Nanobody substitutions against a Psychromonas 1,4-alpha-glucan branching protein

A loop methionine, surrounded by nanobody side chains in the starting model, is the most distinctive residue of this site. The target is the 1,4-alpha-glucan branching protein from Psychromonas, or possibly one domain of it. Every statement about binding comes from computation rather than measurement, as does every structure.

Target sequence: MSIKKQYLKSKPEVKITFEIESKDAADADSISLLSEHNDWQTIEFKKLKSGKFKVAFNVSTATCEGFQYIFQVTNSTGEQSMLLPTGADNYVDNGMNDGGQNAVLKIA

Starting nanobody (VHH) sequence: QLQLVESGGGLVQAGGSMRLSCAASRNISANYMGWHRQAPGKQRELVAKILGAATDYADSVKGRFTISRDNTKNTVYLQMNSLKVEDTAVYYCAAYDLKENQSYWGQGTQVTVSS

The two are predicted to dock like this:
Amino acid sequence: MSIKKQYLKSKPEVKITFEIESKDAADADSISLLSEHNDWQTIEFKKLKSGKFKVAFNVSTATCEGFQYIFQVTNSTGEQSMLLPTGADNYVDNGMNDGGQNAVLKIA
Amino acid sequence: QLQLVESGGGLVQAGGSMRLSCAASRNISANYMGWHRQAPGKQRELVAKILGAATDYADSVKGRFTISRDNTKNTVYLQMNSLKVEDTAVYYCAAYDLKENQSYWGQGTQVTVSS
């Protein structure tokens, strides 16, 4: 699991890139990002020829100090579950009283 | 303030189906929503949760229960199929506002599964 933050010089934005291997994503056939930065609208990871999954997007450094996120994974039979991403800057309780957490990425 | 009102509970025979509804007093599209249950003498447990379009379930109900939402009606549903006696519990709708760090709970609705 890798997380890349590329701060742009030309505007107050950072490009965020998540990259994960299928073996680290419960051997998922597909992976989606759910994130506070876009009001929890699903963004599907692109599956690369290498077998890795990748998603990239920009976040405003002027208005965003950080955001919560989690992954949804779908297996070969179409079953879906939530996956807690590794390598986050912080983790917070998800409020569901199930011992679960959301990941947090620090931006500004 | 967010108010949650459950409905749809009652008595059902084992193997039957039942649908619970949770009506919210305001827009819930950005909320983590969940169904919990508490059987007699047991701790309250999460049954299903939904964030955006993403869902997750307790192992004991996977394949039998489905959580869904209709944001135009501010309503969350729990479809319960192939019900078992051990599914007997009070079912609670819950919401968590991730921005306010605030939890909200409904009053609960009784589901009784008879053999």
């Amino acid at each position: 699991m890798s997380i890349k933050k590329q701060y742009l010089k030309s505007k107050p934005e950072v490009k965020i890139t998540f990259e994960i291997e299928s073996k680290d994503a419960a051997d998922a056939d597909s992976i989606s990002l759910l994130s506070e930065h876009n009001d929890w609208q699903t963004i599907e990871f692109k599956k690369l020829k290498s077998g890795k999954f990748k998603v990239a997007f920009n976040v405003s450094t002027a208005t965003c100090e950080g955001f919560q996120y989690i992954f949804q994974v779908t297996n070969s039979t179409g079953e879906q579950s939530m996956l807690l991403p590794t390598g986050a800057d912080n983790y917070v309780d998800n409020g569901m009283n199930d011992g679960g957490q959301n990941a947090v990425l620090k931006i500004a | 303030q967010l108010q949650l009102v459950e409905s749809g509970g009652g008595l059902v025979q084992a193997g039957g189906s039942m649908r619970l509804s949770c009506a919210a007093s305001r827009n819930i599209s950005a909320n983590y929503m969940g169904w919990h249950r508490q059987a007699p003498g047991k701790q309250r447990e999460l049954v299903a949760k939904i964030l955006g379009a993403a869902t997750d379930y307790a192992d004991s109900v996977k394949g039998r229960f489905t959580i869904s939402r209709d944001n135009t009606k501010n309503t969350v549903y729990l479809q319960m199929n192939s019900l078992k006696v051990e599914d007997t519990a009070v079912y609670y709708c819950a919401a968590y506002d991730l921005k306010e760090n605030q939890s909200y709970w409904g009053q609960g609705t009784q589901v009784t599964v008879s053999s």

Numbering runs sequentially along each chain and follows no antibody scheme. The methionine is target M96, which shares a loop with N94, G95 and D98. The target also presents W40 on another loop, and L34, Q72 and M82 on strands. Each round makes a substitution in the working design, the best-ranked binder so far.

Round 1 is Y32W, and its predicted annotation is strongly affinity-reducing. In CDR1 of the binder, Y32 rests against target M82, N94 and M96. With tryptophan, the model finds no reliable arrangement of the complex. The larger ring may not fit between these side chains, though there are no new contacts to confirm it.

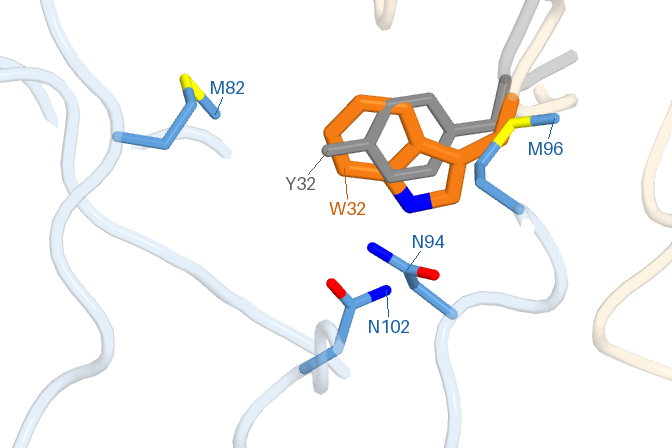
Binder Y32W beside target M82, N94, M96 and N102, with the old side chain gray, the new one orange and the target residues blue. In every panel, a dashed line is a polar contact in that particular model; the text counts only contacts that most of the models share.

If G52Y is introduced, as in round 2, binding is predicted to weaken. The CDR2 glycine only grazes target L34 and W40. Tyrosine lies against target W40 and Q41, while binder H36 gains contact with target M96 and binder L51 with target L34. The added contacts bring no benefit, perhaps because a bulky ring is awkward to accommodate here.

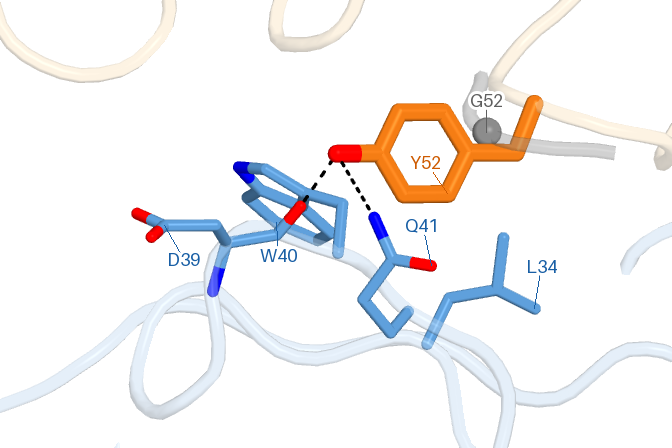
Binder G52Y with target L34, D39, W40 and Q41.

In the modelled complex for round 3, A54N binds far less favorably than the working design. This CDR2 alanine nestles against target L34, Q72 and M82, whereas the asparagine variant cannot be placed with confidence. A methyl group probably suits this largely nonpolar strand surface better than a larger, polar amide.

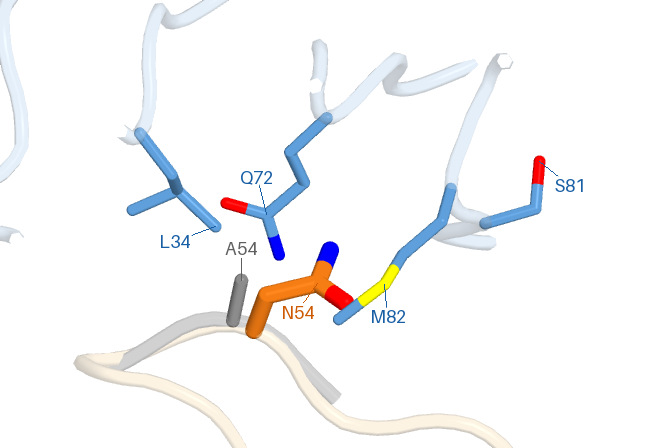
Binder A54N with target L34, Q72, S81 and M82.

Versus the working design, A54Y in round 4 is predicted to bind much worse. Tyrosine still touches target L34 and M82 but loses Q72, and binder Y32 and D56 both stop packing against target M82. The ring seems to displace neighboring contacts, which suggests that there is little room at this position.

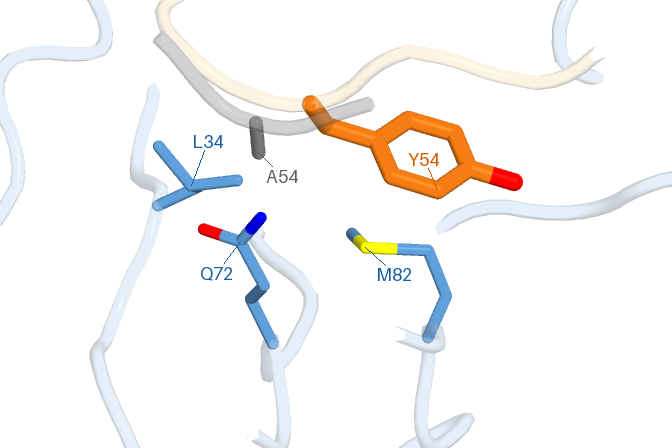
Binder A54Y with target L34, Q72 and M82.

For round 5, our model suggests that K49R greatly hinders recognition of the target. The CDR2 lysine lies along target M96 and forms a salt bridge with target D98. Arginine keeps the positive charge, yet gives no dependable binding geometry. Charge alone appears insufficient, and the broad guanidinium group may fit poorly where the slimmer lysine sits.

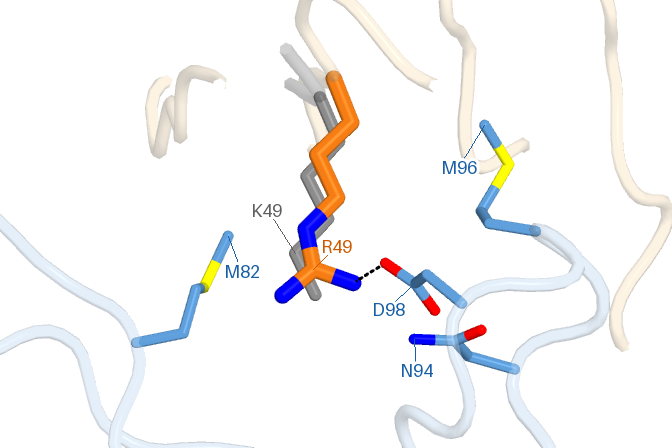
Binder K49R with target M82, N94, M96 and D98.

With A30G in round 6, predicted engagement of the target intensifies, and the substitution enters the working design. Alanine and glycine alike only brush target W40 from this CDR1 position, so the contacts do not explain the gain. Glycine allows more backbone conformations, which could help the loop settle.

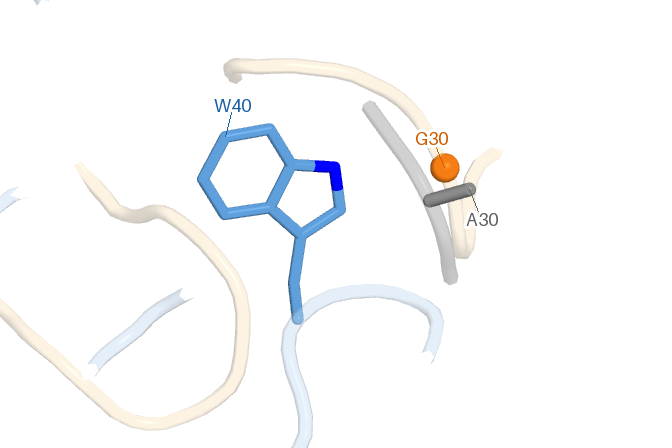
Binder A30G with target W40.

Round 7 is Y96L, annotated by the prediction as strongly affinity-reducing. Binder Y96, in CDR3, covers target N94 and G95, and the leucine variant has no trustworthy placement on the target. A flat aromatic ring can lie against the exposed backbone around a glycine, a fit that branched leucine probably cannot reproduce.

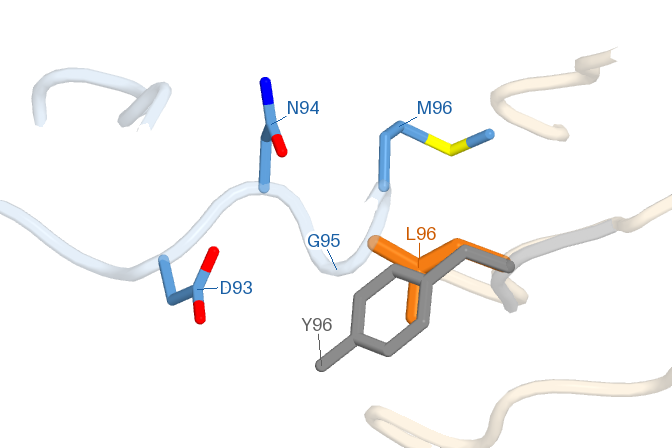
Binder Y96L with target D93, N94, G95 and M96.

If the binder takes D56L, as in round 8, binding is expected to weaken sharply. The CDR2 aspartate contacts target S81 and M82 and hydrogen-bonds to the M82 backbone. Leucine retains the packing but cannot make that bond. Elsewhere, binder Y32, L46 and A54 lose packing against target M82, M96 and Q72, respectively. New hydrogen bonds to target N102, Q72 and G95 apparently fail to compensate.

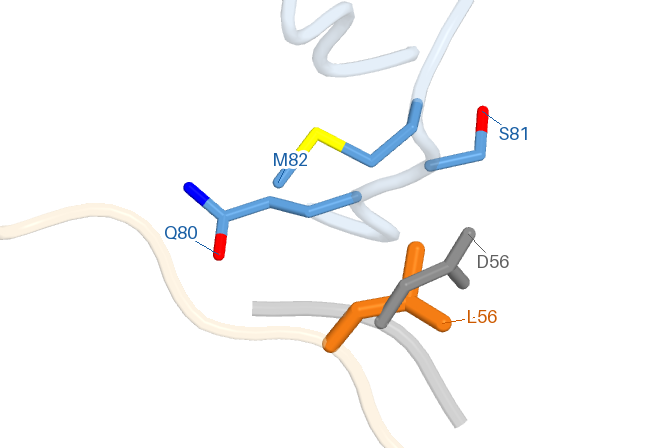
Binder D56L with target Q80, S81 and M82.

In the computed complex for round 9, A54S binds much less favorably than the working design. Serine keeps the alanine's contacts with target L34 and Q72 and adds a hydrogen bond to Q72. However, binder D56 loses its contact with target S81 and its bond to the target M82 backbone. Even an added hydroxyl may be enough to shift this stretch of CDR2.

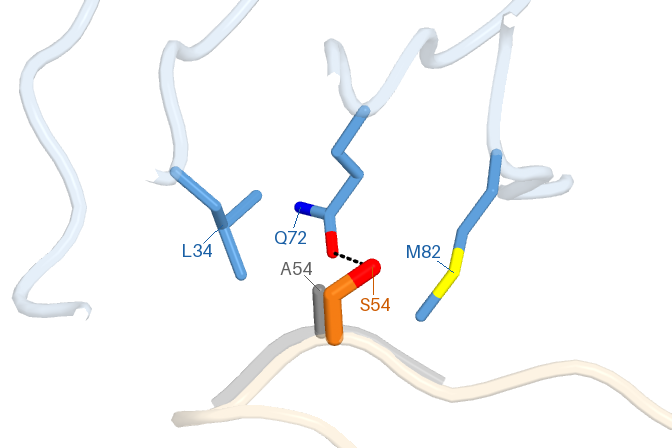
Binder A54S with target L34, Q72 and M82.

Compared with the working design, G30I in round 10 is predicted to bind about equally well, and glycine stays. Isoleucine reaches target D39, where glycine only skims target W40. The position evidently has room for bulk, so the earlier advantage of glycine over alanine is unlikely to be a simple matter of size.

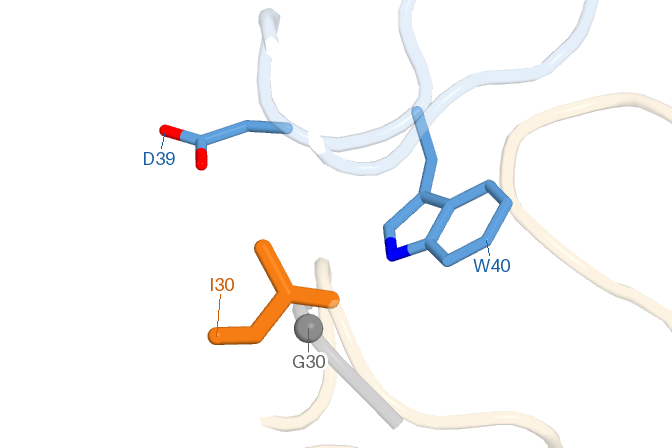
Binder G30I with target D39 and W40.

Our model suggests that N101K, in round 11, enhances recognition of the target, and it is carried forward alongside A30G. Neither asparagine nor lysine makes a lasting contact with the target from this CDR3 position. An effect on overall charge or loop conformation is possible, but the contacts offer no explanation.

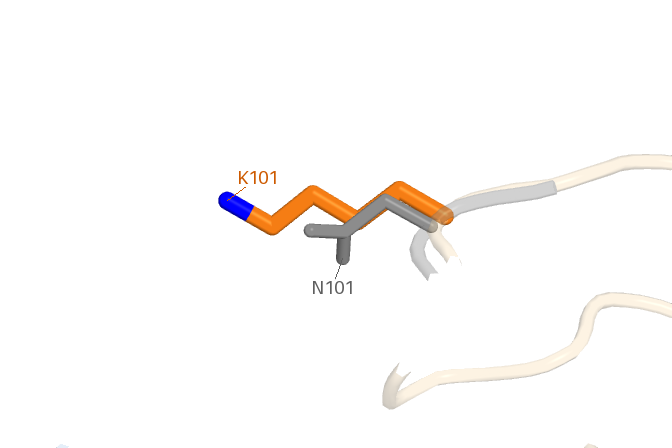
Binder N101K, with no target residue close enough to be drawn.

With G52S in round 12, modelled engagement of the target strengthens, and serine joins the working design. Where glycine only skims target W40, serine sits against target L34. Binder L51 also gains contact with that leucine, and binder Y32 now touches and hydrogen-bonds to target N102. In exchange, binder L46 and A54 lose packing against target M96 and L34, respectively, and the backbone of binder L98 loses a hydrogen bond to target Q68. A small side chain plausibly fills space that is too tight for tyrosine.

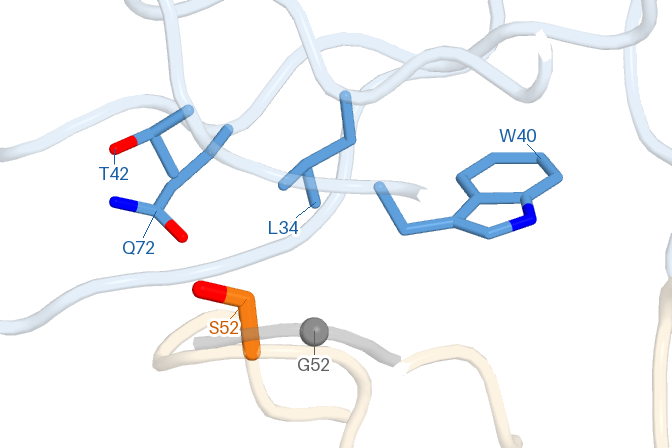
Binder G52S with target L34, W40, T42 and Q72.

Round 13 is Y32Q, with a predicted annotation of affinity-reducing. The tyrosine now spans target M82, N94, M96 and N102, while glutamine keeps only M96. The backbones of binder A54 and T55 also lose hydrogen bonds to target Q72 and Q80. Some contacts form elsewhere, including a bond from binder S52 to the target W40 backbone, but a flexible amide seems a poor replacement for the ring's broad surface.

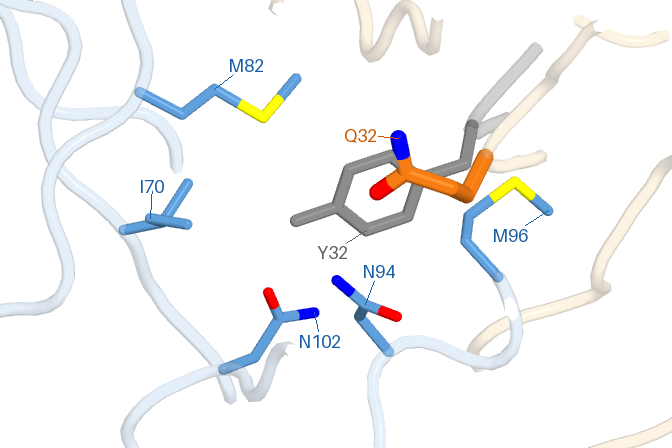
Binder Y32Q with target I70, M82, N94, M96 and N102.

If K49Y is introduced, as in round 14, predicted binding falls steeply. Tyrosine preserves the lysine's packing against target M82 and M96 but gives up the salt bridge to target D98. Binder Y32 and H36 also lose packing against target M82 and M96, respectively. Taken with the arginine result, this suggests that the position needs both a positive charge and a slender shape.

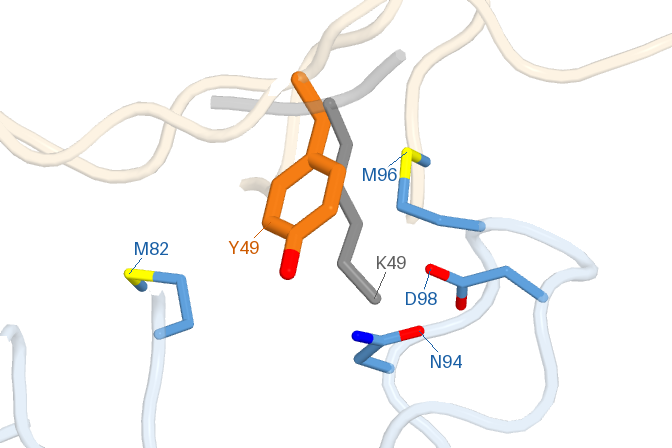
Binder K49Y with target M82, N94, M96 and D98.

As modelled in round 15, the Y32L variant binds far less favorably than the working design. Leucine still meets target N94 and M96 but no longer reaches M82 or N102, and it has no hydroxyl for the hydrogen bond. Binder A53 picks up a contact with target Q80. Hydrophobic character alone appears unable to stand in for tyrosine.

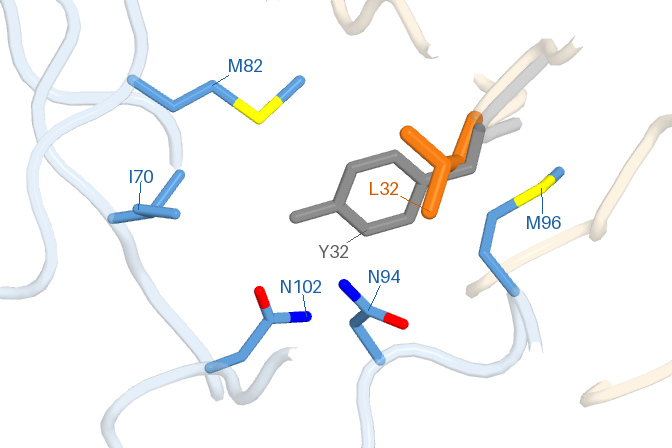
Binder Y32L with target I70, M82, N94, M96 and N102.

Against the working design, I50V in round 16 is expected to bind about as well, and isoleucine is retained. Both side chains make only glancing contact with target M82 from CDR2, which probably explains why removing a methyl group matters so little.

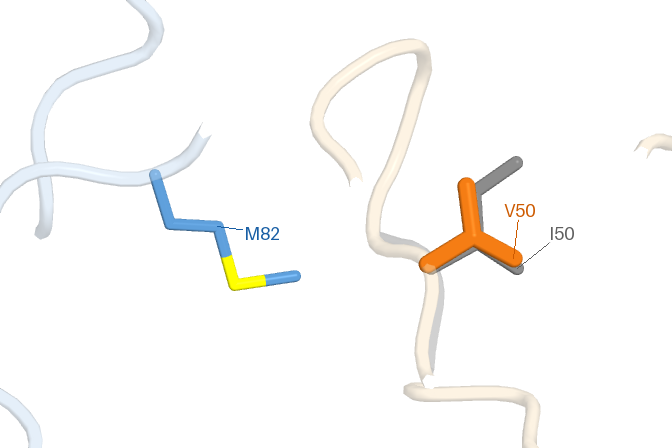
Binder I50V with target M82.

For round 17, our model suggests that Y32S hinders recognition of the target. Serine hardly reaches target N94 and M96 and loses M82 and N102 altogether. Binder L51 and S52 come away from target L34, with S52 engaging target W40 instead. Loss of the ring is the likely cause, although the contacts do not make clear why serine and glutamine cost less than leucine.

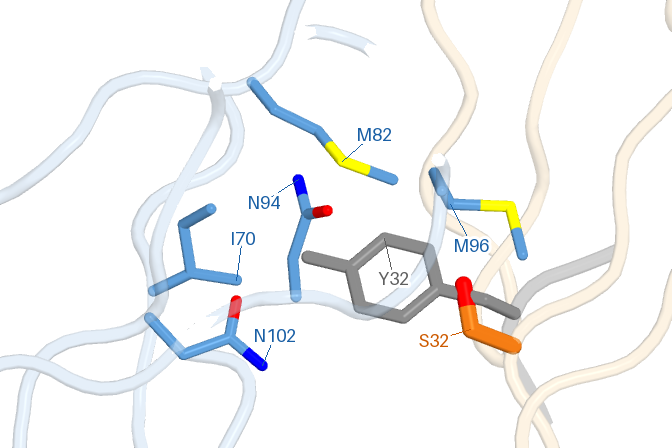
Binder Y32S with target I70, M82, N94, M96 and N102.

With S52P in round 18, predicted engagement of the target wanes sharply. Serine rests against target L34, whereas the proline variant yields no convincing complex. Proline restricts the backbone and removes its amide hydrogen, so it may distort the CDR2 turn.

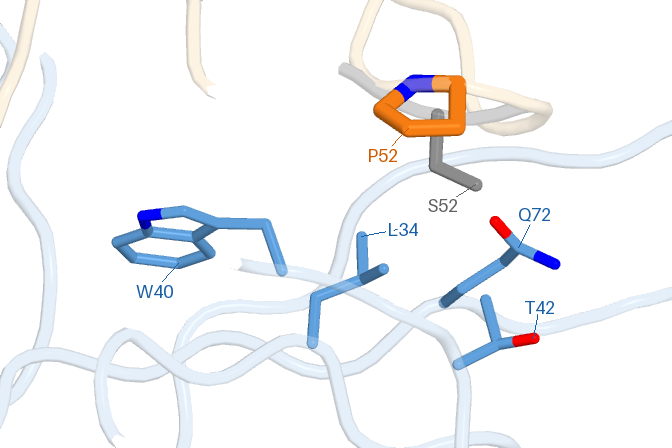
Binder S52P laid onto the earlier design's pose, with target L34, W40, T42 and Q72.

The best-ranked design in the series is A30G/G52S/N101K. It is predicted to bind far better than the starting nanobody, and its interface is modelled with confidence.

Final nanobody sequence: QLQLVESGGGLVQAGGSMRLSCAASRNISGNYMGWHRQAPGKQRELVAKILSAATDYADSVKGRFTISRDNTKNTVYLQMNSLKVEDTAVYYCAAYDLKEKQSYWGQGTQVTVSS

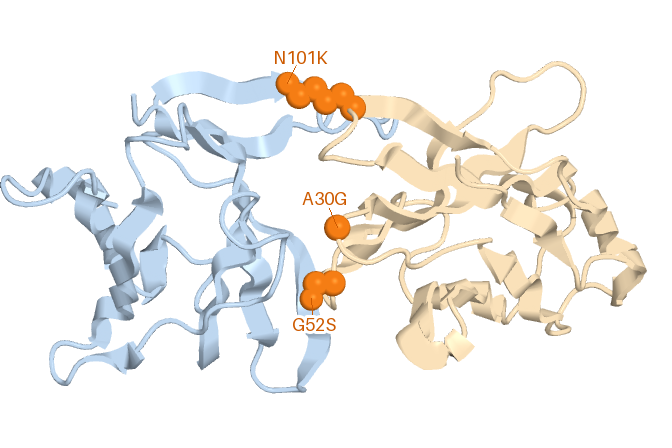
The whole final complex, with the target pale blue, the binder pale orange and the side chains that differ from the start as orange spheres.

The predictions favor a binder that encloses the target's M96 loop. They prefer tyrosine at binder position 32, spanning target M82, N94 and M96 and bonding to N102, and lysine at 49, lying against both methionines and pairing with target D98. Tyrosine at binder position 96 covers target N94 and G95. Binder framework residues H36 and L46 also meet this loop, and binder L51 and L98 give target W40 nonpolar partners, though none of these is varied here.

Along the target's strands, the predictions favor small CDR2 side chains: serine at 52 against target L34, and alanine at 54 against target Q72 and M82. These probably let the backbone of binder residues 53 to 55 approach closely enough to hydrogen-bond with target Q72 and Q80. Aspartate is preferred to leucine at binder position 56, even though the final model puts it near the like charge of target D98. At the binder's periphery, glycine at 30 and lysine at 101 are favored for reasons the contacts leave open, and isoleucine at 30 and valine at 50 are tolerated.

The substitutions the predictions disfavor are those that replace binder Y32, K49 or Y96, even with a related side chain, enlarge A54, or put tyrosine or proline at 52. A new contact or hydrogen bond is best judged by what happens to the rest of the interface, since several variants gain one and are still predicted to bind worse.